# Shaping a nanobody interface with precorrin-2 C(20)-methyltransferase

The target was precorrin-2 C(20)-methyltransferase from Clostridia, an enzyme of vitamin B12 biosynthesis. The site comprised the end of a helix, the loop following it, and neighbouring strands and loops near the amino terminus.

Target sequence: MRKGKLYGVGVGPGDKELLTLKALRVLKEADIIASPVTKGGGKAAYDIVSEYIKDKKVIEFVMPMSKDHSELRKNYEETANMIAGYLDKGADIAFITLGDVTVYSTYMKVNEIVKDMGFETELIPGITSFCAAAARLNTALCERNEPLVIMPASYELSADLMLLPGTKVFMKAGREADRLCDILRDCGCDAKVYMAERCGMEGERFAYNLEEINMPVGYFTLFIVKQHMAEE

Starting nanobody: EVQLVESGGGLVQPGGSLRLSCTTSTSVLNFDIMGWYRQAPGKQRELVASIISTGKTHYADSMKGRFTISRDNARNTVFLEMNNLTTEDTAVYYCNAIITPPFGGMQDYWGQGTQVTVSS

Predicted complex (target, then binder):
């Protein structure tokens, strides 16, 4: 018997026009759509694609925001086992993910478990939030031979990290935004700071410097910090 | 309580046909996917056919062309039409349904099974 296939599908960061043709095709061909939900009922990825999957069976999976590694691992294993139950019956599943499926997606933990069970998997890329934000800010994300470093805003920040040349992207700022701004003000660095909140979604906001940033900001907030290398 | 009740099993000669029924205590459309399994004596339970809430069907390779899964939504019933039966089809046939509700784990329901015996 042919087993079902699991697709991890990046649906882009908010703007429905940033949904790729390949993602749309996979969504239309899949038997079942798996949609992540938060405890608060947030469905950002679903909202991007809902008009294209009206005739599809949608199954919701809770993806916890816990920092407890043992609870997270148990959730990933339980989610993978539930998915496997459908795949065993021959159903193809598209699991939707906000942005790109490979960038800080908890789906990848589930994907690896399902793959290790012996099921076929495929990843469909999506437009990342920081690429969309750089485009809306109308600025190059990274330039010349300067490095690009992407990290969660919760990562432990130091002044030395802020002085690293090139572009630093801080994702998922939320509660960490005040601390990040304080570090940026205090670092003594000559950096260009941008902020994008909810880029491509209702209520989007942008800032082109630290002074324009109005707190509080939400979870879907990122910073782009550009520190150019000294020229010879 | 969700209940699945199979019927339609029995004794049949090789080359014969049977139609199994699985009646549910709730709408068949409430389940994400329903299936028929079988277990011959001394063997592991194996999937025969499945049907998704949208109506799409899947079959084990050895059953393809001989067996048909279908449903009657108004009667809350899923069927397995079995044709050209052989002694290798002798087994207990089970109805199965799964659903994953919001904020809940997957729920896996089984019927009691119905015996199919193919014997001359």
């Amino acid at each position: 018997m042919r087993k079902g296939k699991l697709y991890g599908v990046g649906v882009g960061p908010g703007d429905k026009e940033l949904l790729t043709l390949k993602a749309l095709r996979v969504l239309k061909e899949a038997d079942i759509i798996a949609s992540p939900v938060t405890k608060g009922g947030g469905k950002a990825a679903y909202d991007i694609v809902s008009e294209y999957i009206k005739d599809k069976k949608v199954i919701e999976f809770v993806m916890p925001m816990s920092k407890d590694h043992s609870e997270l691992r148990k959730n990933y294993e339980e989610t993978a086992n539930m998915i496997a139950g459908y795949l065993d019956k021959g159903a193809d599943i598209a699991f939707i993910t906000l942005g790109d499926v490979t960038v800080y997606s908890t789906y990848m933990k589930v994907n690896e478990i399902v793959k290790d069970m012996g099921f076929e998997t495929e990843l469909i890329p999506g437009i990342t939030s920081f690429c969309a934000a750089a485009a809306r800010l109308n600025t190059a994300l990274c330039e010349r031979n300067e490095p690009l470093v992407i990290m969660p805003a919760s990562y432990e920040l130091s002044a030395d990290l802020m002085l690293l040349p090139g572009t630093k992207v801080f994702m998922k700022a939320g509660r960490e935004a005040d601390r990040l701004c304080d570090i940026l003000r205090d670092c003594g660095c000559d950096a260009k700071v941008y902020m994008a909140e909810r880029c491509g979604m209702e209520g989007e906001r942008f800032a082109y410097n630290l002074e324009e940033i109005n707190m509080p900001v939400g979870y879907f907030t990122l910073f782009i910090v550009k520190q150019h290398m000294a020229e010879e | 309580e969700v209940q699945l009740v199979e019927s339609g099993g029995g004794l049949v000669q090789p080359g014969g046909s049977l139609r199994l029924s699985c009646t549910t205590s709730t709408s068949v459309l409430n389940f994400d996917i329903m299936g028929w399994y079988r277990q011959a004596p001394g063997k592991q339970r194996e999937l025969v056919a499945s049907i998704i809430s949208t109506g799409k069907t899947h079959y084990a390779d050895s059953m393809k062309g001989r067996f048909t899964i279908s449903r009657d939504n108004a009667r809350n019933t899923v069927f397995l039409e079995m044709n050209n039966l052989t002694t290798e089809d002798t087994a207990v046939y089970y109805c199965n349904a799964i659903i994953t509700p919001p904020f809940g784990g997957m729920q896996d329901y089984w019927g009691q099974g119905t015996q199919v015996t193919v014997s001359s």

All structures and binding effects described here were computed, so they are plausible estimates and not measurements. Numbering is sequential along each chain, without an antibody scheme.

In the starting model, target Tyr86 lay among binder Asp32 and Ile33 of CDR1 and Ile98 and Thr100 of CDR3. Target Lys89 formed hydrogen bonds with binder Tyr37, Ser50 and Asn96, while CDR2 covered target Asp31, Gly90 and Ala91. Each variant was built from, and compared with, the best design so far, called the reference.

## CDR3 along the target helix

Swapping in isoleucine in place of Met106 was predicted to leave the nanobody an equally good binder. Both side chains rested against target Met82, suggesting that either hydrophobic shape served. Binder Asp61 lost its hydrogen bond to the backbone of target Met1, and binder Phe103 left target Val37, at no evident cost. Methionine stayed.

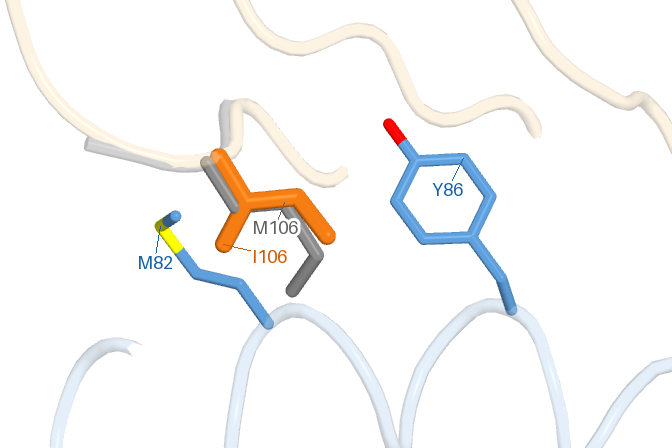
Isoleucine (new, orange) in place of Met106 (old, gray), with target Met82 and Tyr86 in blue. Throughout, dashed lines are the polar contacts of just the one model drawn; the text goes by what most predictions agree on, which may be fewer bonds.

Scoring of leucine in place of Ile99 put its predicted binding level with the reference. Each isomer only grazed target Tyr86, so moving the branch point changed little at the interface. The edit was set aside.

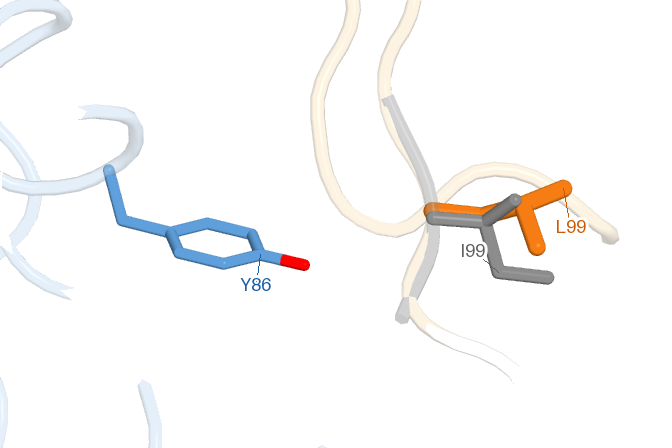
Leucine in place of Ile99, with target Tyr86.

## CDR1 and CDR2 at the end of the helix

The variant with valine in place of Ile33 and asparagine in place of His58 showed a gain in predicted affinity. Valine kept the contacts with target Tyr86 and Lys89. Asparagine gave up histidine's hydrogen bond to the backbone of target Gly90, but lay against both that residue and Met1. Among other shifts, binder Lys56 gained a salt bridge to target Asp92. This comparison could not divide the credit between the edits, and both entered the reference.

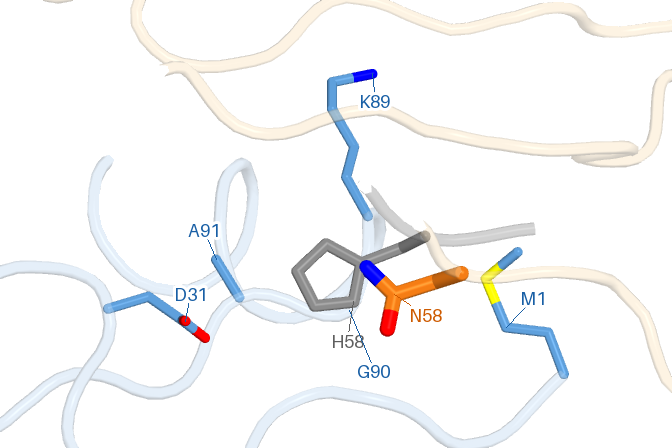
Asparagine in place of His58, with target Met1, Asp31, Lys89, Gly90 and Ala91.

## The margins of CDR3

With asparagine in place of Ile99, the nanobody was predicted to bind more tightly. Isoleucine had brushed target Lys57 and Tyr86, and asparagine brushed only Tyr86, so these contacts did not explain the gain. A polar side chain may have suited a position offering so little hydrophobic contact. Asn99 was carried forward.

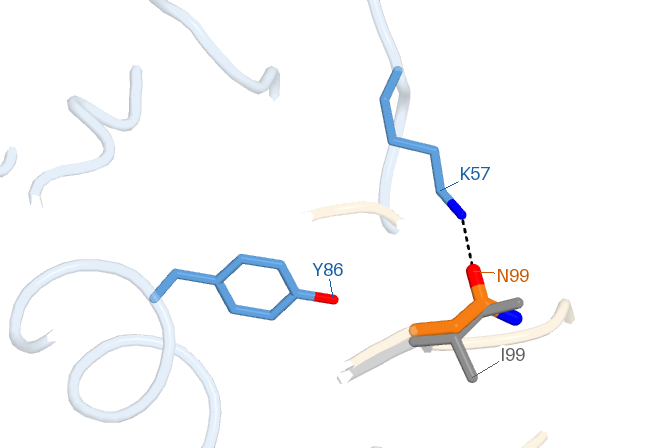
Asparagine in place of Ile99, with target Lys57 and Tyr86.

Introducing proline in place of Gly105 left the expected affinity about the same. Both residues made only glancing contact with target Met82. The loop apparently tolerated a stiffer backbone here without profiting from it, and glycine remained.

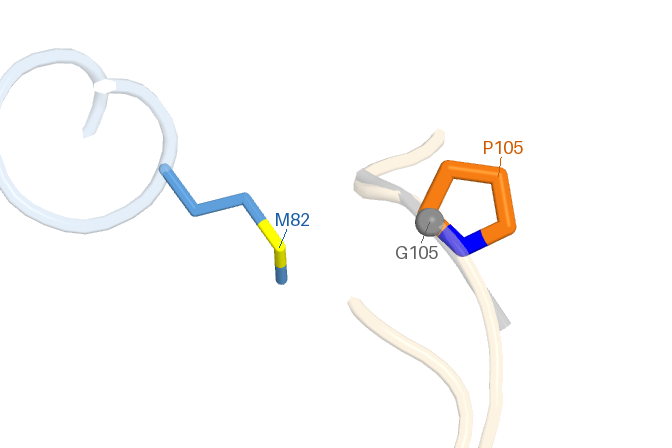
Proline in place of Gly105, with target Met82.

## Around target Asp31 and Tyr86

Scoring of methionine in place of Val33 together with valine in place of Ile52 put predicted binding far below the reference. Residue 33 kept target Tyr86 but exchanged Lys89 for Ala91. Ile52 had rested on target Asp31 and Ala91, whereas the shorter valine merely skimmed Asp31, Ile32 and Lys57. The nanobody shifted, and its Lys56 lost the salt bridge to target Asp92. Lengthening one side chain while shortening another probably spoiled the fit, although neither edit could be blamed alone. Both were dropped.

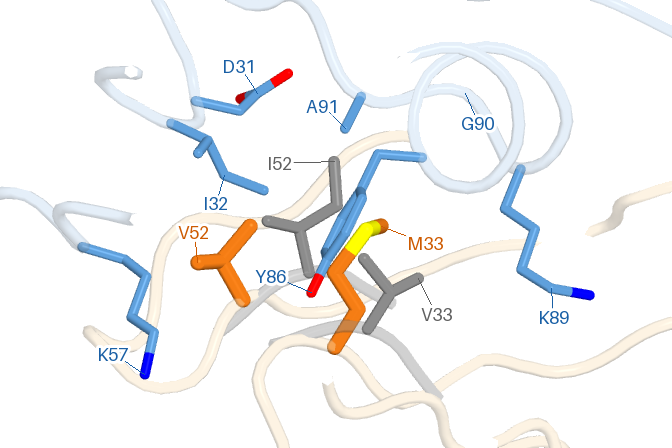
Methionine in place of Val33 and valine in place of Ile52, with target Asp31, Ile32, Lys57, Tyr86, Lys89, Gly90 and Ala91.

The variant restoring histidine in place of Asn58 showed a loss in computed affinity. Histidine kept the contact with target Gly90 and added hydrogen bonds to its backbone and to target Asp31, so the contacts did not account for the loss. Extra hydrogen bonds need not help, since polar groups must shed water to form them. This reversal isolated asparagine's advantage, and Asn58 stayed.

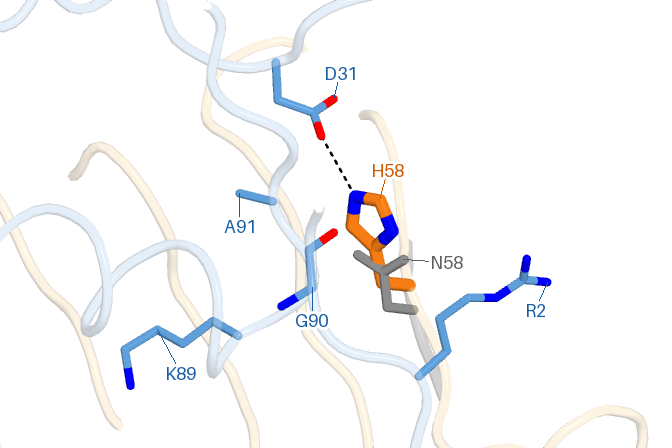
Histidine in place of Asn58, with target Arg2, Asp31, Lys89, Gly90 and Ala91.

With valine in place of Thr100, the nanobody was predicted to bind less tightly. Valine has nearly the shape of threonine, and it preserved this CDR3 residue's contacts with target Ile59 and Met82 and its backbone hydrogen bond to target Tyr86. It lacked the hydroxyl, however, that had also bonded to Tyr86. Added nonpolar contact with the tyrosine apparently could not compensate, and threonine was retained.

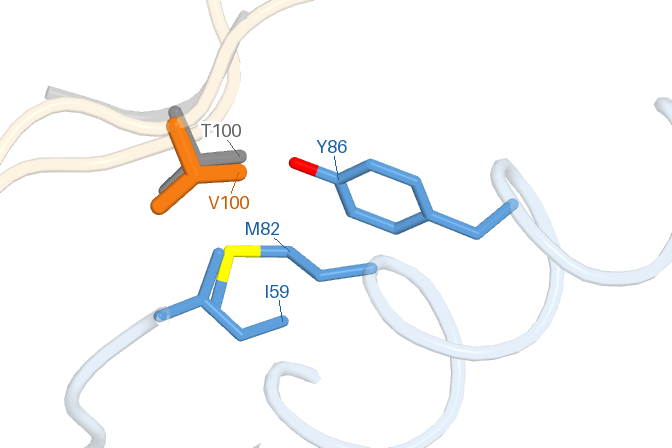
Valine in place of Thr100, with target Ile59, Met82 and Tyr86.

## The CDR2 face

Swapping in aspartate in place of Ile52 was predicted to make a far weaker binder. The variant could not be placed reliably on the target, so its contacts were unknown. Isoleucine had lain against target Asp31 and Ala91, and a carboxylate there would presumably sacrifice that packing while facing a like charge. Ile52 stayed.

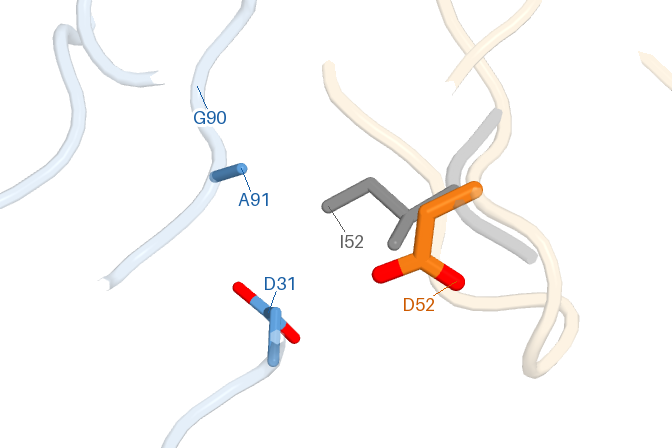
Aspartate in place of Ile52, overlaid on the reference pose, with target Asp31, Gly90 and Ala91.

Scoring of isoleucine in place of Ser53 put predicted binding above the reference. Neither residue did more than graze target Lys57, but the neighbours changed. Binder Thr54 now met target Asp31 and formed a hydrogen bond with it, while binder Lys56 packed less closely against Asp31 and bonded to the backbone of target Gly90. The benefit may therefore have come indirectly, from an adjustment of the loop. Ile53 joined the reference.

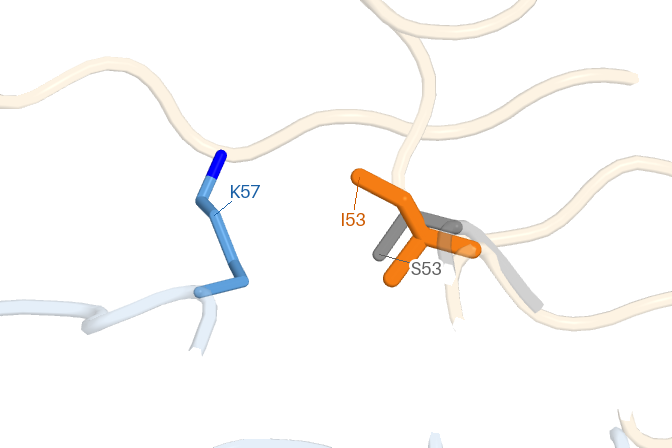
Isoleucine in place of Ser53, with target Lys57.

The variant with tryptophan in place of Asn58 showed essentially no change in predicted affinity. The large ring kept the contacts with target Met1 and Gly90, and the residue added hydrogen bonds to the backbone of target Met1 and Arg2. Since this bulk was tolerated, size alone was unlikely to explain histidine's poorer showing. Asparagine was kept.

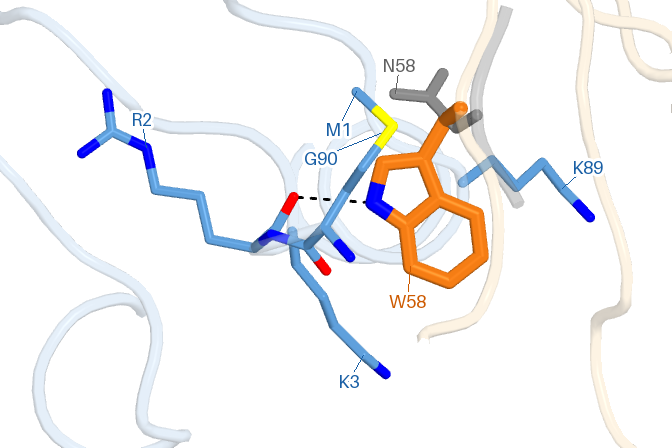
Tryptophan in place of Asn58, with target Met1, Arg2, Lys3, Lys89 and Gly90.

## Beside target Lys57 and Lys89

With glycine in place of Asn99, the nanobody was expected to bind less tightly. In the current reference, Asn99 formed a hydrogen bond with target Lys57, which had been absent when it was introduced. Glycine lost this bond and only brushed target Tyr86. The hydrogen bonds recently gained by binder Thr54 and Lys56 also disappeared, suggesting that the effect reached CDR2. The edit was discarded.

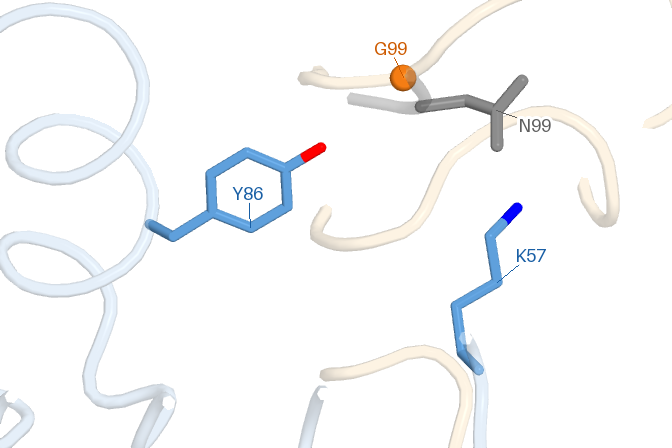
Glycine in place of Asn99, with target Lys57 and Tyr86.

Putting proline in place of Asn99 gave a far weaker binder in the prediction. Proline likewise scarcely reached target Tyr86 and forfeited the same hydrogen bonds. Its larger penalty was not evident from the contacts, but its ring may have forced an unsuitable backbone shape on CDR3. The reference was unchanged.

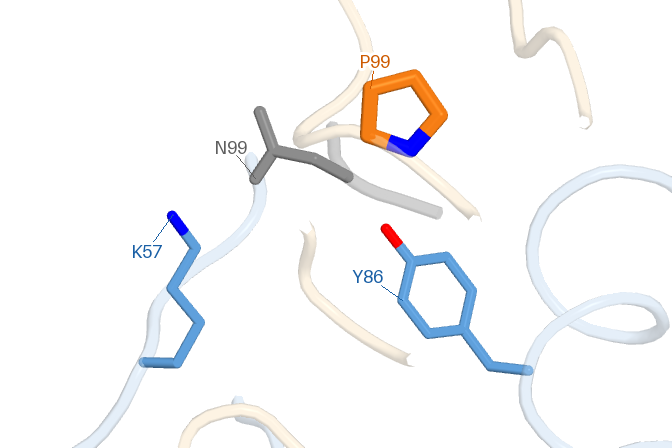
Proline in place of Asn99, with target Lys57 and Tyr86.

Scoring of aspartate in place of Ser50 together with phenylalanine in place of Gly105 put predicted binding far below the reference. No dependable arrangement of the complex emerged. Ser50 had sat against target Lys89 and bonded to its backbone, while Gly105 had no consistent partner. Aspartate cannot normally donate a hydrogen bond as serine does, and phenylalanine might have disturbed CDR3, but their effects could not be separated. Neither was kept.

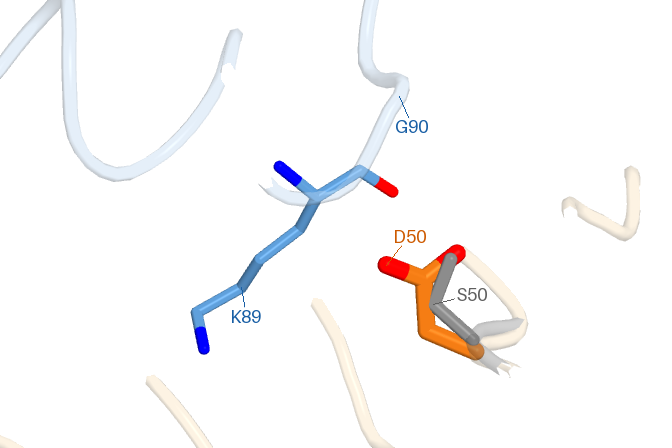
Aspartate in place of Ser50, overlaid on the reference pose, with target Lys89 and Gly90.

## The whole interface

The best design carried valine in place of Ile33, isoleucine in place of Ser53, and asparagine in place of both His58 and Ile99. Its predicted binding was far better than that of the start, and its interface was modelled with confidence.

Final nanobody: EVQLVESGGGLVQPGGSLRLSCTTSTSVLNFDVMGWYRQAPGKQRELVASIIITGKTNYADSMKGRFTISRDNARNTVFLEMNNLTTEDTAVYYCNAINTPPFGGMQDYWGQGTQVTVSS

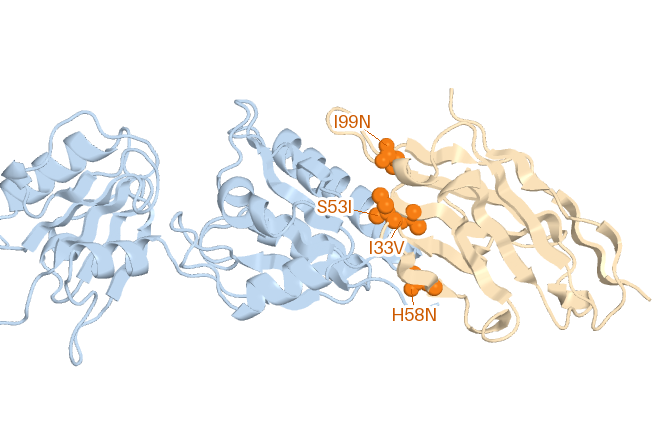
The final complex, with the target in pale blue, the binder in pale orange and side chains that differ from the start as orange spheres.

The predictions favored a binder that surrounded target Tyr86 and Lys89 with both nonpolar and polar groups. Binder Val33 and Ile98 supplied the packing, and Asp32, Tyr37, Ser50, Asn96 and Thr100 supplied hydrogen bonds. Of these, only Thr100 was edited alone, and its hydroxyl was preferred to a methyl group.

In CDR2, the favored arrangement set hydrophobic Ile52 against target Asp31 and Ala91, with Thr54 bonding to Asp31 and positively charged Lys56 bridging target Asp31 and Asp92. Isoleucine was preferred to serine at binder position 53, and asparagine or tryptophan suited position 58. In CDR3, position 99 favored asparagine, within reach of target Lys57, while proline at 105 and isoleucine at 106 made little difference.

The predictions argued against a negative charge at binder position 52, histidine at 58, and aliphatic residues, glycine or especially proline at 99. They also disfavored pairing Met33 with Val52, or Asp50 with Phe105.